# Mutating a nanobody against a ferredoxin

The target, a ferredoxin from Candidatus Collierbacteria: MSDPRLKRKFIVSIDPERCIGCGSCESISELIFKLNEKGVAEVRSQDGDDEDKLLAAQSCPTNAIKVVDLETGEVQWPKVKIQKGGEEGEE

The starting nanobody, 122 residues long: EVQLQASGGGLVQAGGSLRLSCAASGSIFKIYFMAWYRQSPGKERELVAKSIIRGTYYADSVKGRFTISNDAAKNTVDLQMNSLKPEDTAVYYCNAFVSDKSLGTGNAYDVWGQGTQVTVSS

The predicted pose of the binder on its target:
């Protein structure tokens, strides 16, 4: 059992092929994100604030950052807020 | 790099039992969760069972008959399948969401094992 203060709920997953190197994620949290020498975002640490993870993912112009909820295994971003919550009409 | 190895498949009579095992190996930093999926001919791959921080999830078709369990010391997840039916026939795949310490970045990704065939005869 770890310090409850450090319990994180979200994990970020970066797709390096979608990243254009805009730098928004690093600006939001240098603890979590940094750009490598090719200008592609990398995850520096998962120990940062969940709010910063979600904000960085939402700010990414190419949706290169995915946020996954550890409790459910479900993707929180991309398309979490505007995604249709039901069936698409396919049987 | 992290790899998953699934085992335990085979042929079994209806009503029988089978235990699948999936072992994660390689440069594991952290395993966030592990799951079993299956795919039968002509159908889409479906989630069978998932072991997550708050507990377990089971598809309705297997609830009460299948049990997922993990051993953190061995980095394994097992699927105990009881009261097997012909409709449980499928290729079973294990999946994990992991971070790899060899990358040094802390990025997480999905890893998939090779499928293991389960065949339930009547």

The site centred on target strands carrying Ile11, Ser13, Val43 and Val68, and the loop around Leu70 and Glu71. The nanobody's CDR1 and CDR2 lay against that loop, while CDR3 reached across the strands toward Gln46. Numbering is sequential along each chain and follows no antibody scheme.

All structures and binding outcomes here were predicted by a model, not measured. Each round mutated the template, the best design so far, and was compared with it.

## Round 1: F97Y and T105Q

F97Y with T105Q was predicted to impair binding. Binder Phe97 had rested against the target's hydrophobic Ile11 and Val68, and Thr105 against its Glu42. The variant could not be placed reliably, leaving the cause open.

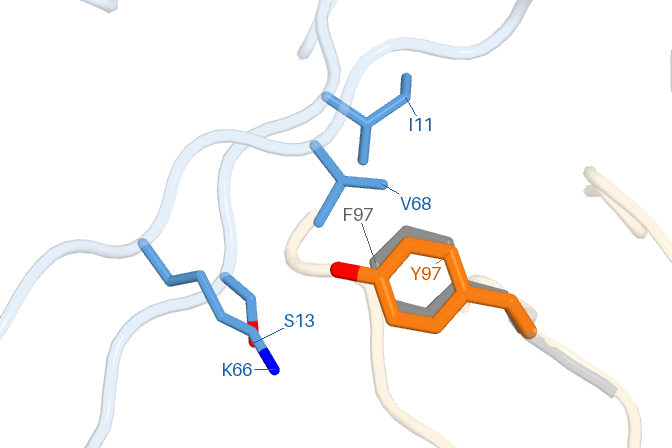
F97Y laid onto the earlier pose near Ile11 and Val68, with the old side chain gray, the new one orange and target residues blue. The close-ups each come from a single predicted structure, whose polar contacts are dashed; the text counts only contacts that most of the models share.

## Round 2: G106D

With G106D, predicted binding was stronger. Binder Gly106 had used its backbone to hydrogen-bond with target Val43 and Gln46. Aspartate kept those bonds, added a side-chain bond to the Gln46 backbone, and nestled against Val43, Ser45 and Gln46. Binder Thr105 also gained a bond to the Val43 backbone. The added contacts probably anchored CDR3, and this became the template.

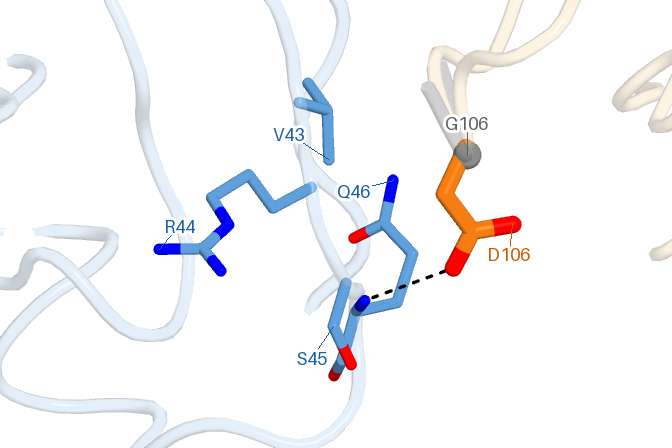
G106D beside target Val43, Ser45 and Gln46.

## Round 3: F33I and T105N

Together, F33I and T105N were predicted to improve binding. Binder Ile33 kept the phenylalanine's contacts with target Leu70 and Gly73 but lost Val68. Asn105 traded the bond to Val43 for contact with Glu42, and binder Lys50 now met Gly73. These exchanges did not clearly explain the gain or single out either mutation. Both were carried forward.

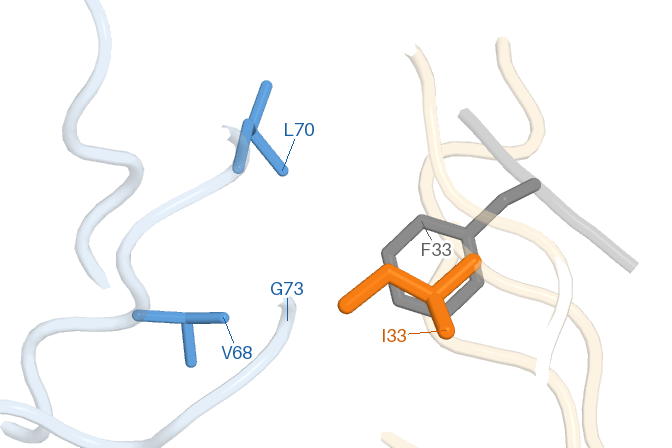
F33I with target Val68, Leu70 and Gly73.

## Round 4: Y32W, A108D and Y109S

Y32W, A108D and Y109S were predicted to destabilize the complex severely. Binder Tyr32 had covered target Ile11 and Leu70, Ala108's backbone had bonded to Ser13, and Tyr109 had only grazed Ser13. No dependable pose emerged to show which change mattered.

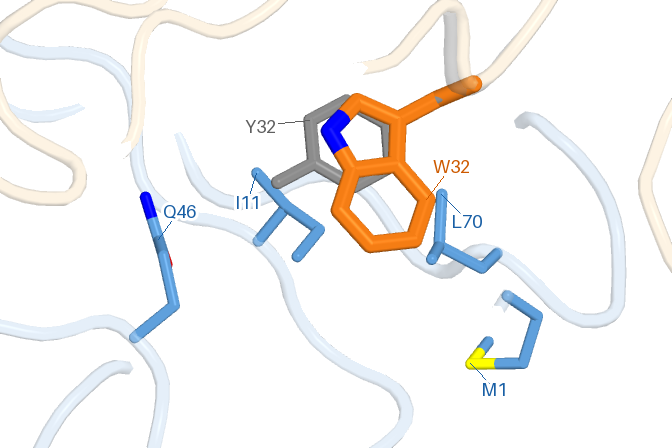
Y32W laid onto the earlier pose near target Ile11 and Leu70.

## Round 5: D106H and N107Q

After D106H and N107Q, predicted binding was much weaker. Binder Asp106 had gripped target Val43 and Gln46, while Asn107 had bonded to the Ile14 backbone and touched Ile14 and Val43. Larger side chains may have spoiled this short-range bonding, though the new pose was uncertain.

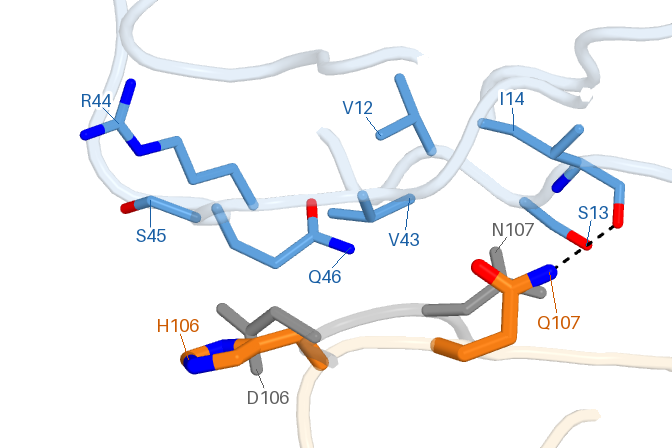
D106H and N107Q near target Ile14, Val43 and Gln46.

## Round 6: F97Y

F97Y alone was predicted to impair binding. The tyrosine still met target Ile11 and Val68, and now hydrogen-bonded to Ser13. Elsewhere in the binder, Ala108 switched its backbone bond from Ser13 to Val12, Asn107 shifted its packing from Ile14 to Ser13, and Asn105 left Glu42. The hydroxyl apparently gained its bond at the cost of unsettling CDR3.

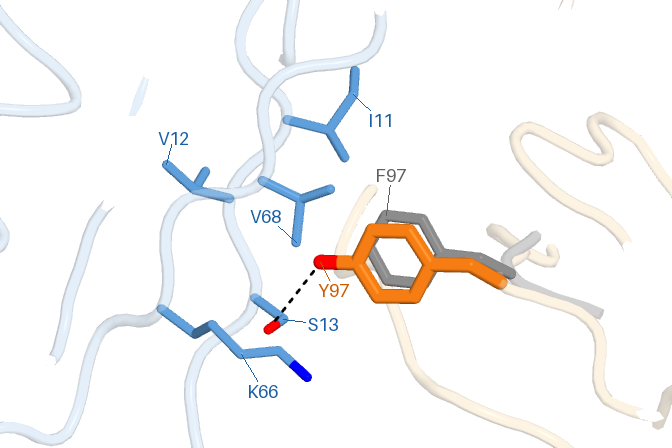
F97Y among target Ile11, Ser13 and Val68.

## Round 7: Y32G, I53M and N105S

The variant with Y32G, I53M and N105S was predicted to bind far more weakly. Binder Tyr32 and Ile53 had both leaned on target Leu70, and Asn105 on Glu42. Glycine removed a whole aromatic ring, a plausible cost, but no trustworthy pose was available to check.

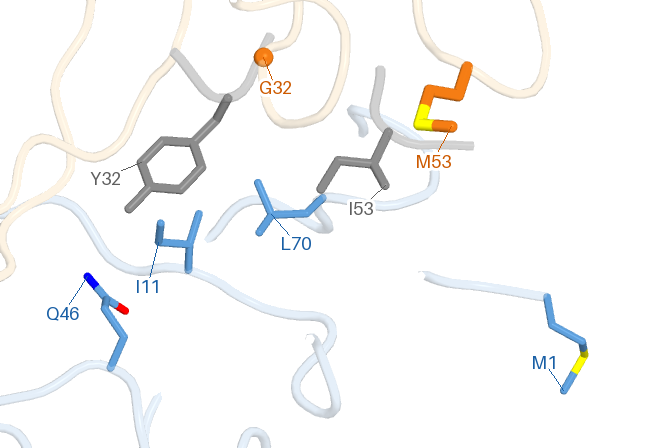
Y32G and I53M near target Ile11 and Leu70.

## Round 8: Y32F and D110G

Y32F plus D110G sharply reduced predicted binding. Phenylalanine retained the ring that had covered target Ile11 and Leu70, whereas glycine removed binder Asp110's salt bridge with Lys66. The lost charge was a reasonable suspect, but the mutations were not separated and the pose was unresolved.

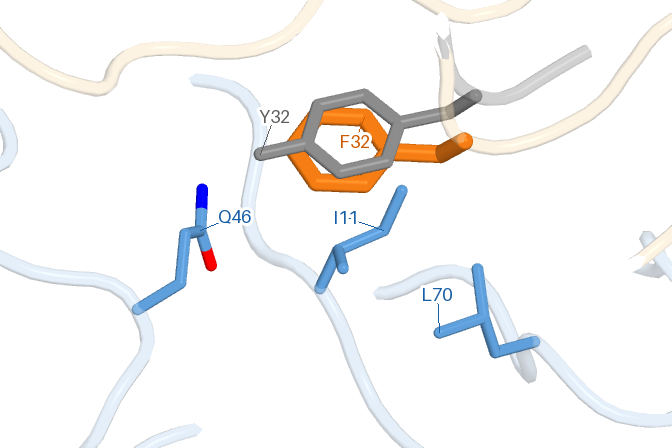
Y32F near target Ile11 and Leu70.

## Round 9: Y32W, R54N and F97Y

Combining Y32W, R54N and F97Y was predicted to impair binding greatly. Binder Trp32 kept target Ile11 and Leu70 and reached Arg8, while Tyr97 again bonded to Ser13 and also met Lys66. Asn54 lost the arginine's salt bridge, only brushing Glu71. Extra aromatic contact did not rescue the combination.

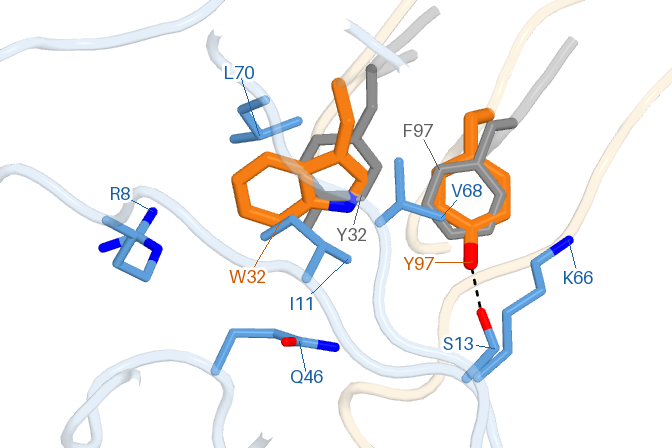
F97Y and Y32W with target Arg8, Ile11, Ser13 and Lys66.

## Round 10: R54S

With R54S, predicted binding was essentially unchanged. Binder Ser54 replaced the salt bridge to target Glu71 with a hydrogen bond to that residue's backbone, and binder Ile52 gained contact with Gly73. The bridge therefore seemed replaceable. The template kept Arg54.

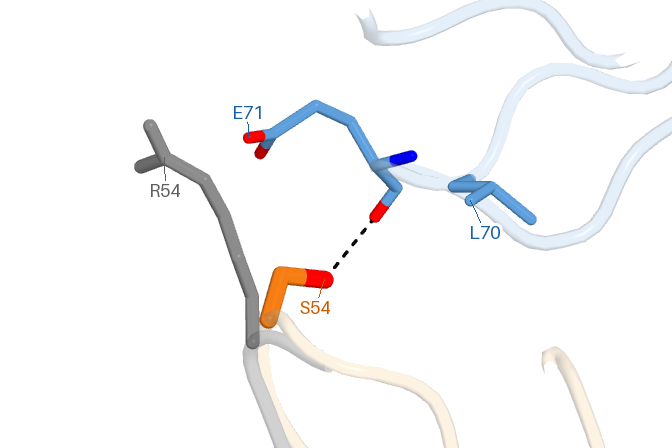
R54S beside target Leu70 and Glu71.

## Round 11: K50P, N105Q and N107F

K50P, N105Q and N107F were predicted to destabilize the complex strongly. Binder Lys50 and Asn107 had hydrogen-bonded to the target backbone at Gly73 and Ile14, which proline and phenylalanine side chains cannot do. Asn105 had touched Glu42. The model found no convincing replacement pose.

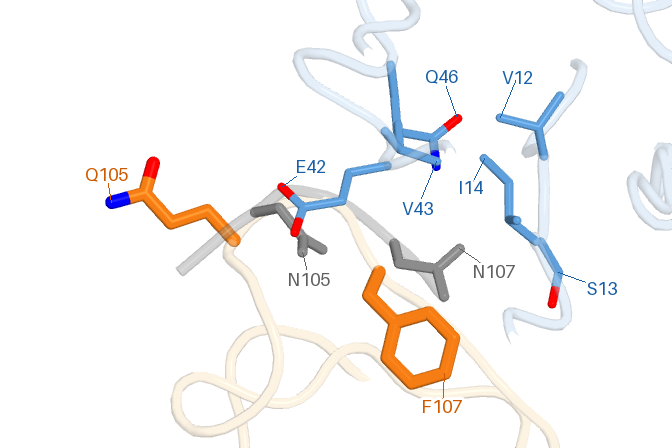
N107F and N105Q laid onto the earlier pose near target Ile14, Glu42 and Val43.

## Round 12: Y32K, I53F and A108I

Predicted binding was greatly reduced by Y32K, I53F and A108I. They put a charge where binder Tyr32 had met hydrophobic target residues, and added bulk where Ile53 had met Leu70 and Ala108 had met Ser13. With the placement in doubt, any could have contributed.

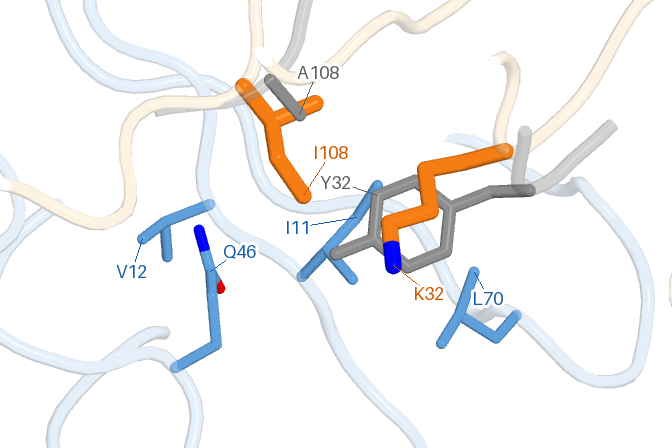
A108I and Y32K near target Ile11, Val12 and Leu70.

## Round 13: A108S

A108S was predicted to weaken binding drastically. Binder Ala108 had bonded to target Ser13 through its backbone, which serine shares, so that contact alone did not explain the result. Perhaps even a hydroxyl was too much to accommodate, although no firm pose confirmed this.

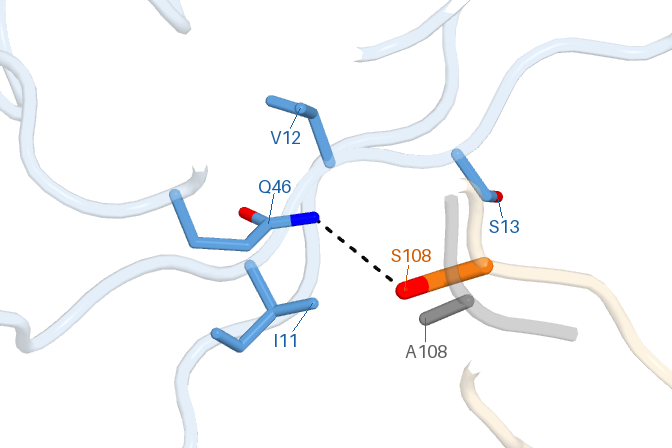
A108S near target Val12 and Ser13.

## Round 14: N105Y

The N105Y variant was predicted to bind much more weakly. Binder Asn105 had sat against target Glu42, and the variant had no reliable pose. Threonine and asparagine had both fitted here, suggesting that the ring was too large.

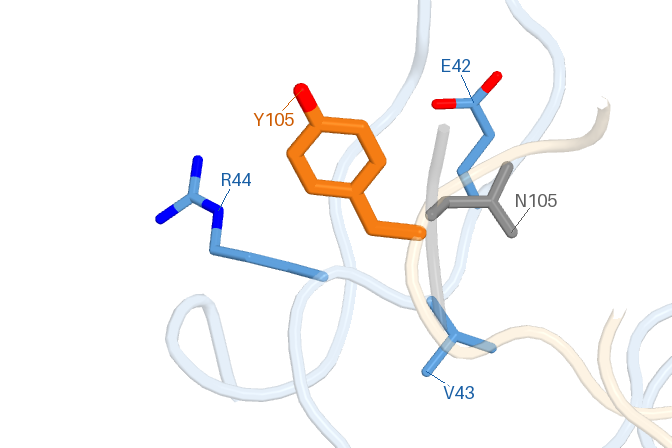
N105Y near target Glu42, Val43 and Arg44.

## Round 15: F97Y, N105R and Y109R

For F97Y, N105R and Y109R, predicted binding was far weaker. Binder Arg105 might have paired with target Glu42, but no credible complex formed. The set also repeated the unfavorable Tyr97 and charged a position that had scarcely reached Ser13.

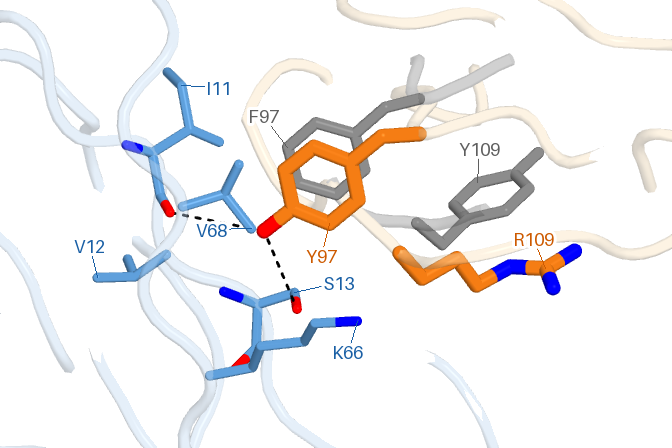
F97Y and Y109R near target Ile11, Ser13 and Lys66.

## Round 16: Y32F, R54P and N105R

Y32F, R54P and N105R were predicted to impair binding heavily. They altered the binder's contacts with target Ile11 and Leu70, Glu71, and Glu42, respectively. Proline may have distorted CDR2, but the uncertain pose left the blame unassigned.

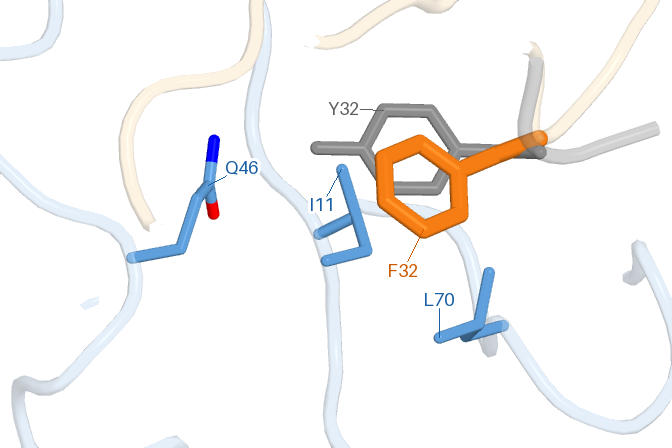
Y32F beside target Ile11, Gln46 and Leu70.

## Round 17: I33L, I53R and Y57I

I33L, I53R and Y57I were predicted to stabilize the complex. Binder Leu33 kept target Leu70 and Gly73, and Ile57 made glancing contact with Thr72. Where Ile53 had met only Leu70, Arg53 also lay against Leu6 and Glu71 and formed a salt bridge with Glu71. Its side chain bonded to the Leu6 and Arg8 backbones, and its backbone to that of Leu70. Arginine's reach and hydrogen-bond donors could explain the gain, though it was not tested alone. All three entered the template.

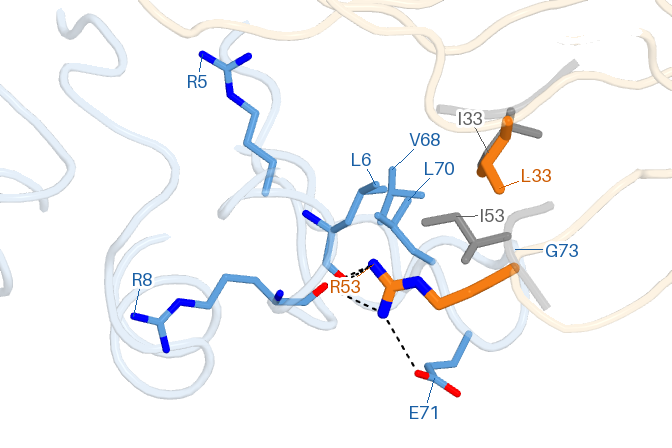
I53R and I33L with target Leu6, Arg8, Leu70, Glu71 and Gly73.

## Round 18: L33Y

L33Y reduced predicted binding. Binder Leu33 had fitted against target Leu70 and Gly73, whereas tyrosine merely skimmed these and Val68. The larger, more polar side chain apparently seated less well.

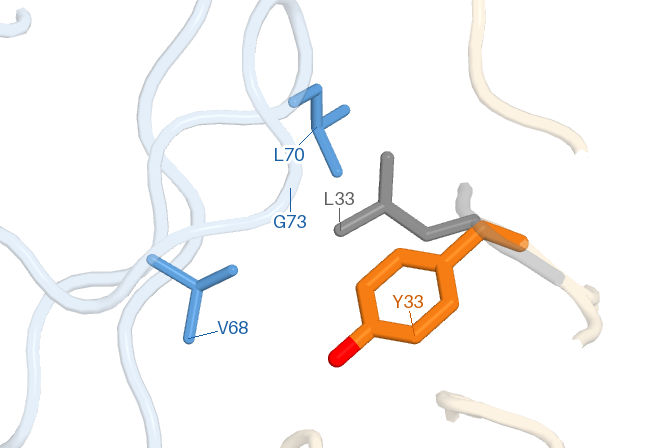
L33Y near target Val68, Leu70 and Gly73.

## Round 19: A108M

A108M was predicted to destabilize the complex severely. The template's backbone bond from Ala108 to target Ser13 could not be traced in the poorly defined result. Like the serine, aspartate and isoleucine variants, this one was consistent with very little room at that position.

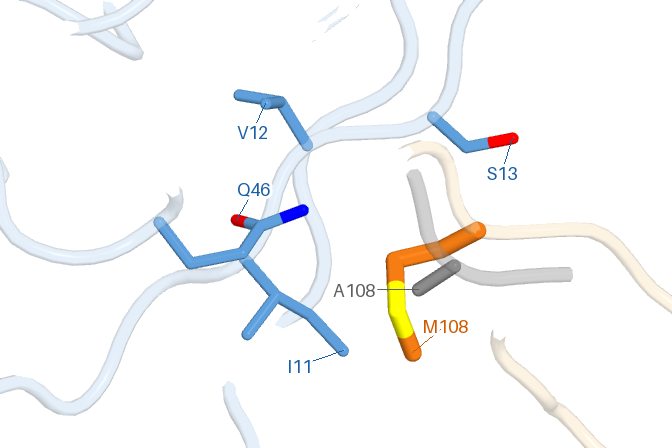
A108M near target Ile11, Val12 and Ser13.

## The final design

The best design came from round 17: EVQLQASGGGLVQAGGSLRLSCAASGSIFKIYLMAWYRQSPGKERELVAKSIRRGTIYADSVKGRFTISNDAAKNTVDLQMNSLKPEDTAVYYCNAFVSDKSLGNDNAYDVWGQGTQVTVSS

It differed from the start by F33L, I53R, Y57I, T105N and G106D. Its predicted binding was far stronger and its modelled interface was confident, with binder Asp106 also forming a salt bridge to target Arg5.

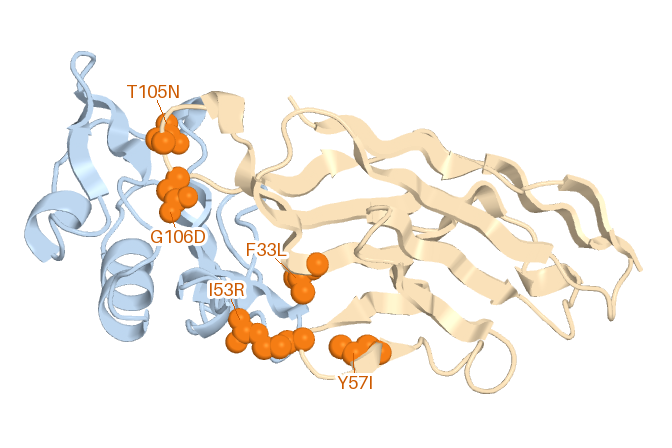
The final complex, with the target pale blue, the binder pale orange and side chains differing from the start as orange spheres.

## What this target wants

The predictions favored hydrophobic cover for target Ile11, Val68 and Leu70, supplied by binder Tyr32, Phe97 and leucine or isoleucine at 33. Every variant replacing Tyr32 fared poorly, though always with other mutations present.

Around that patch, they favored polar side chains able to reach the target's backbone: binder Lys50 to Gly73, Arg53 to Leu6 and Arg8, Asp106 to Gln46, and Asn107 to Ile14. Complementary charges paired binder Arg53 with Glu71, Asp106 with Arg5, and Asp110 with Lys66, while position 54 accepted arginine or serine.

CDR3 appeared to need compact residues, with a small polar side chain at 105 and alanine at 108. The clearest things to avoid, according to the predictions, were tyrosine at binder positions 33, 97 or 105, and anything larger than alanine at 108.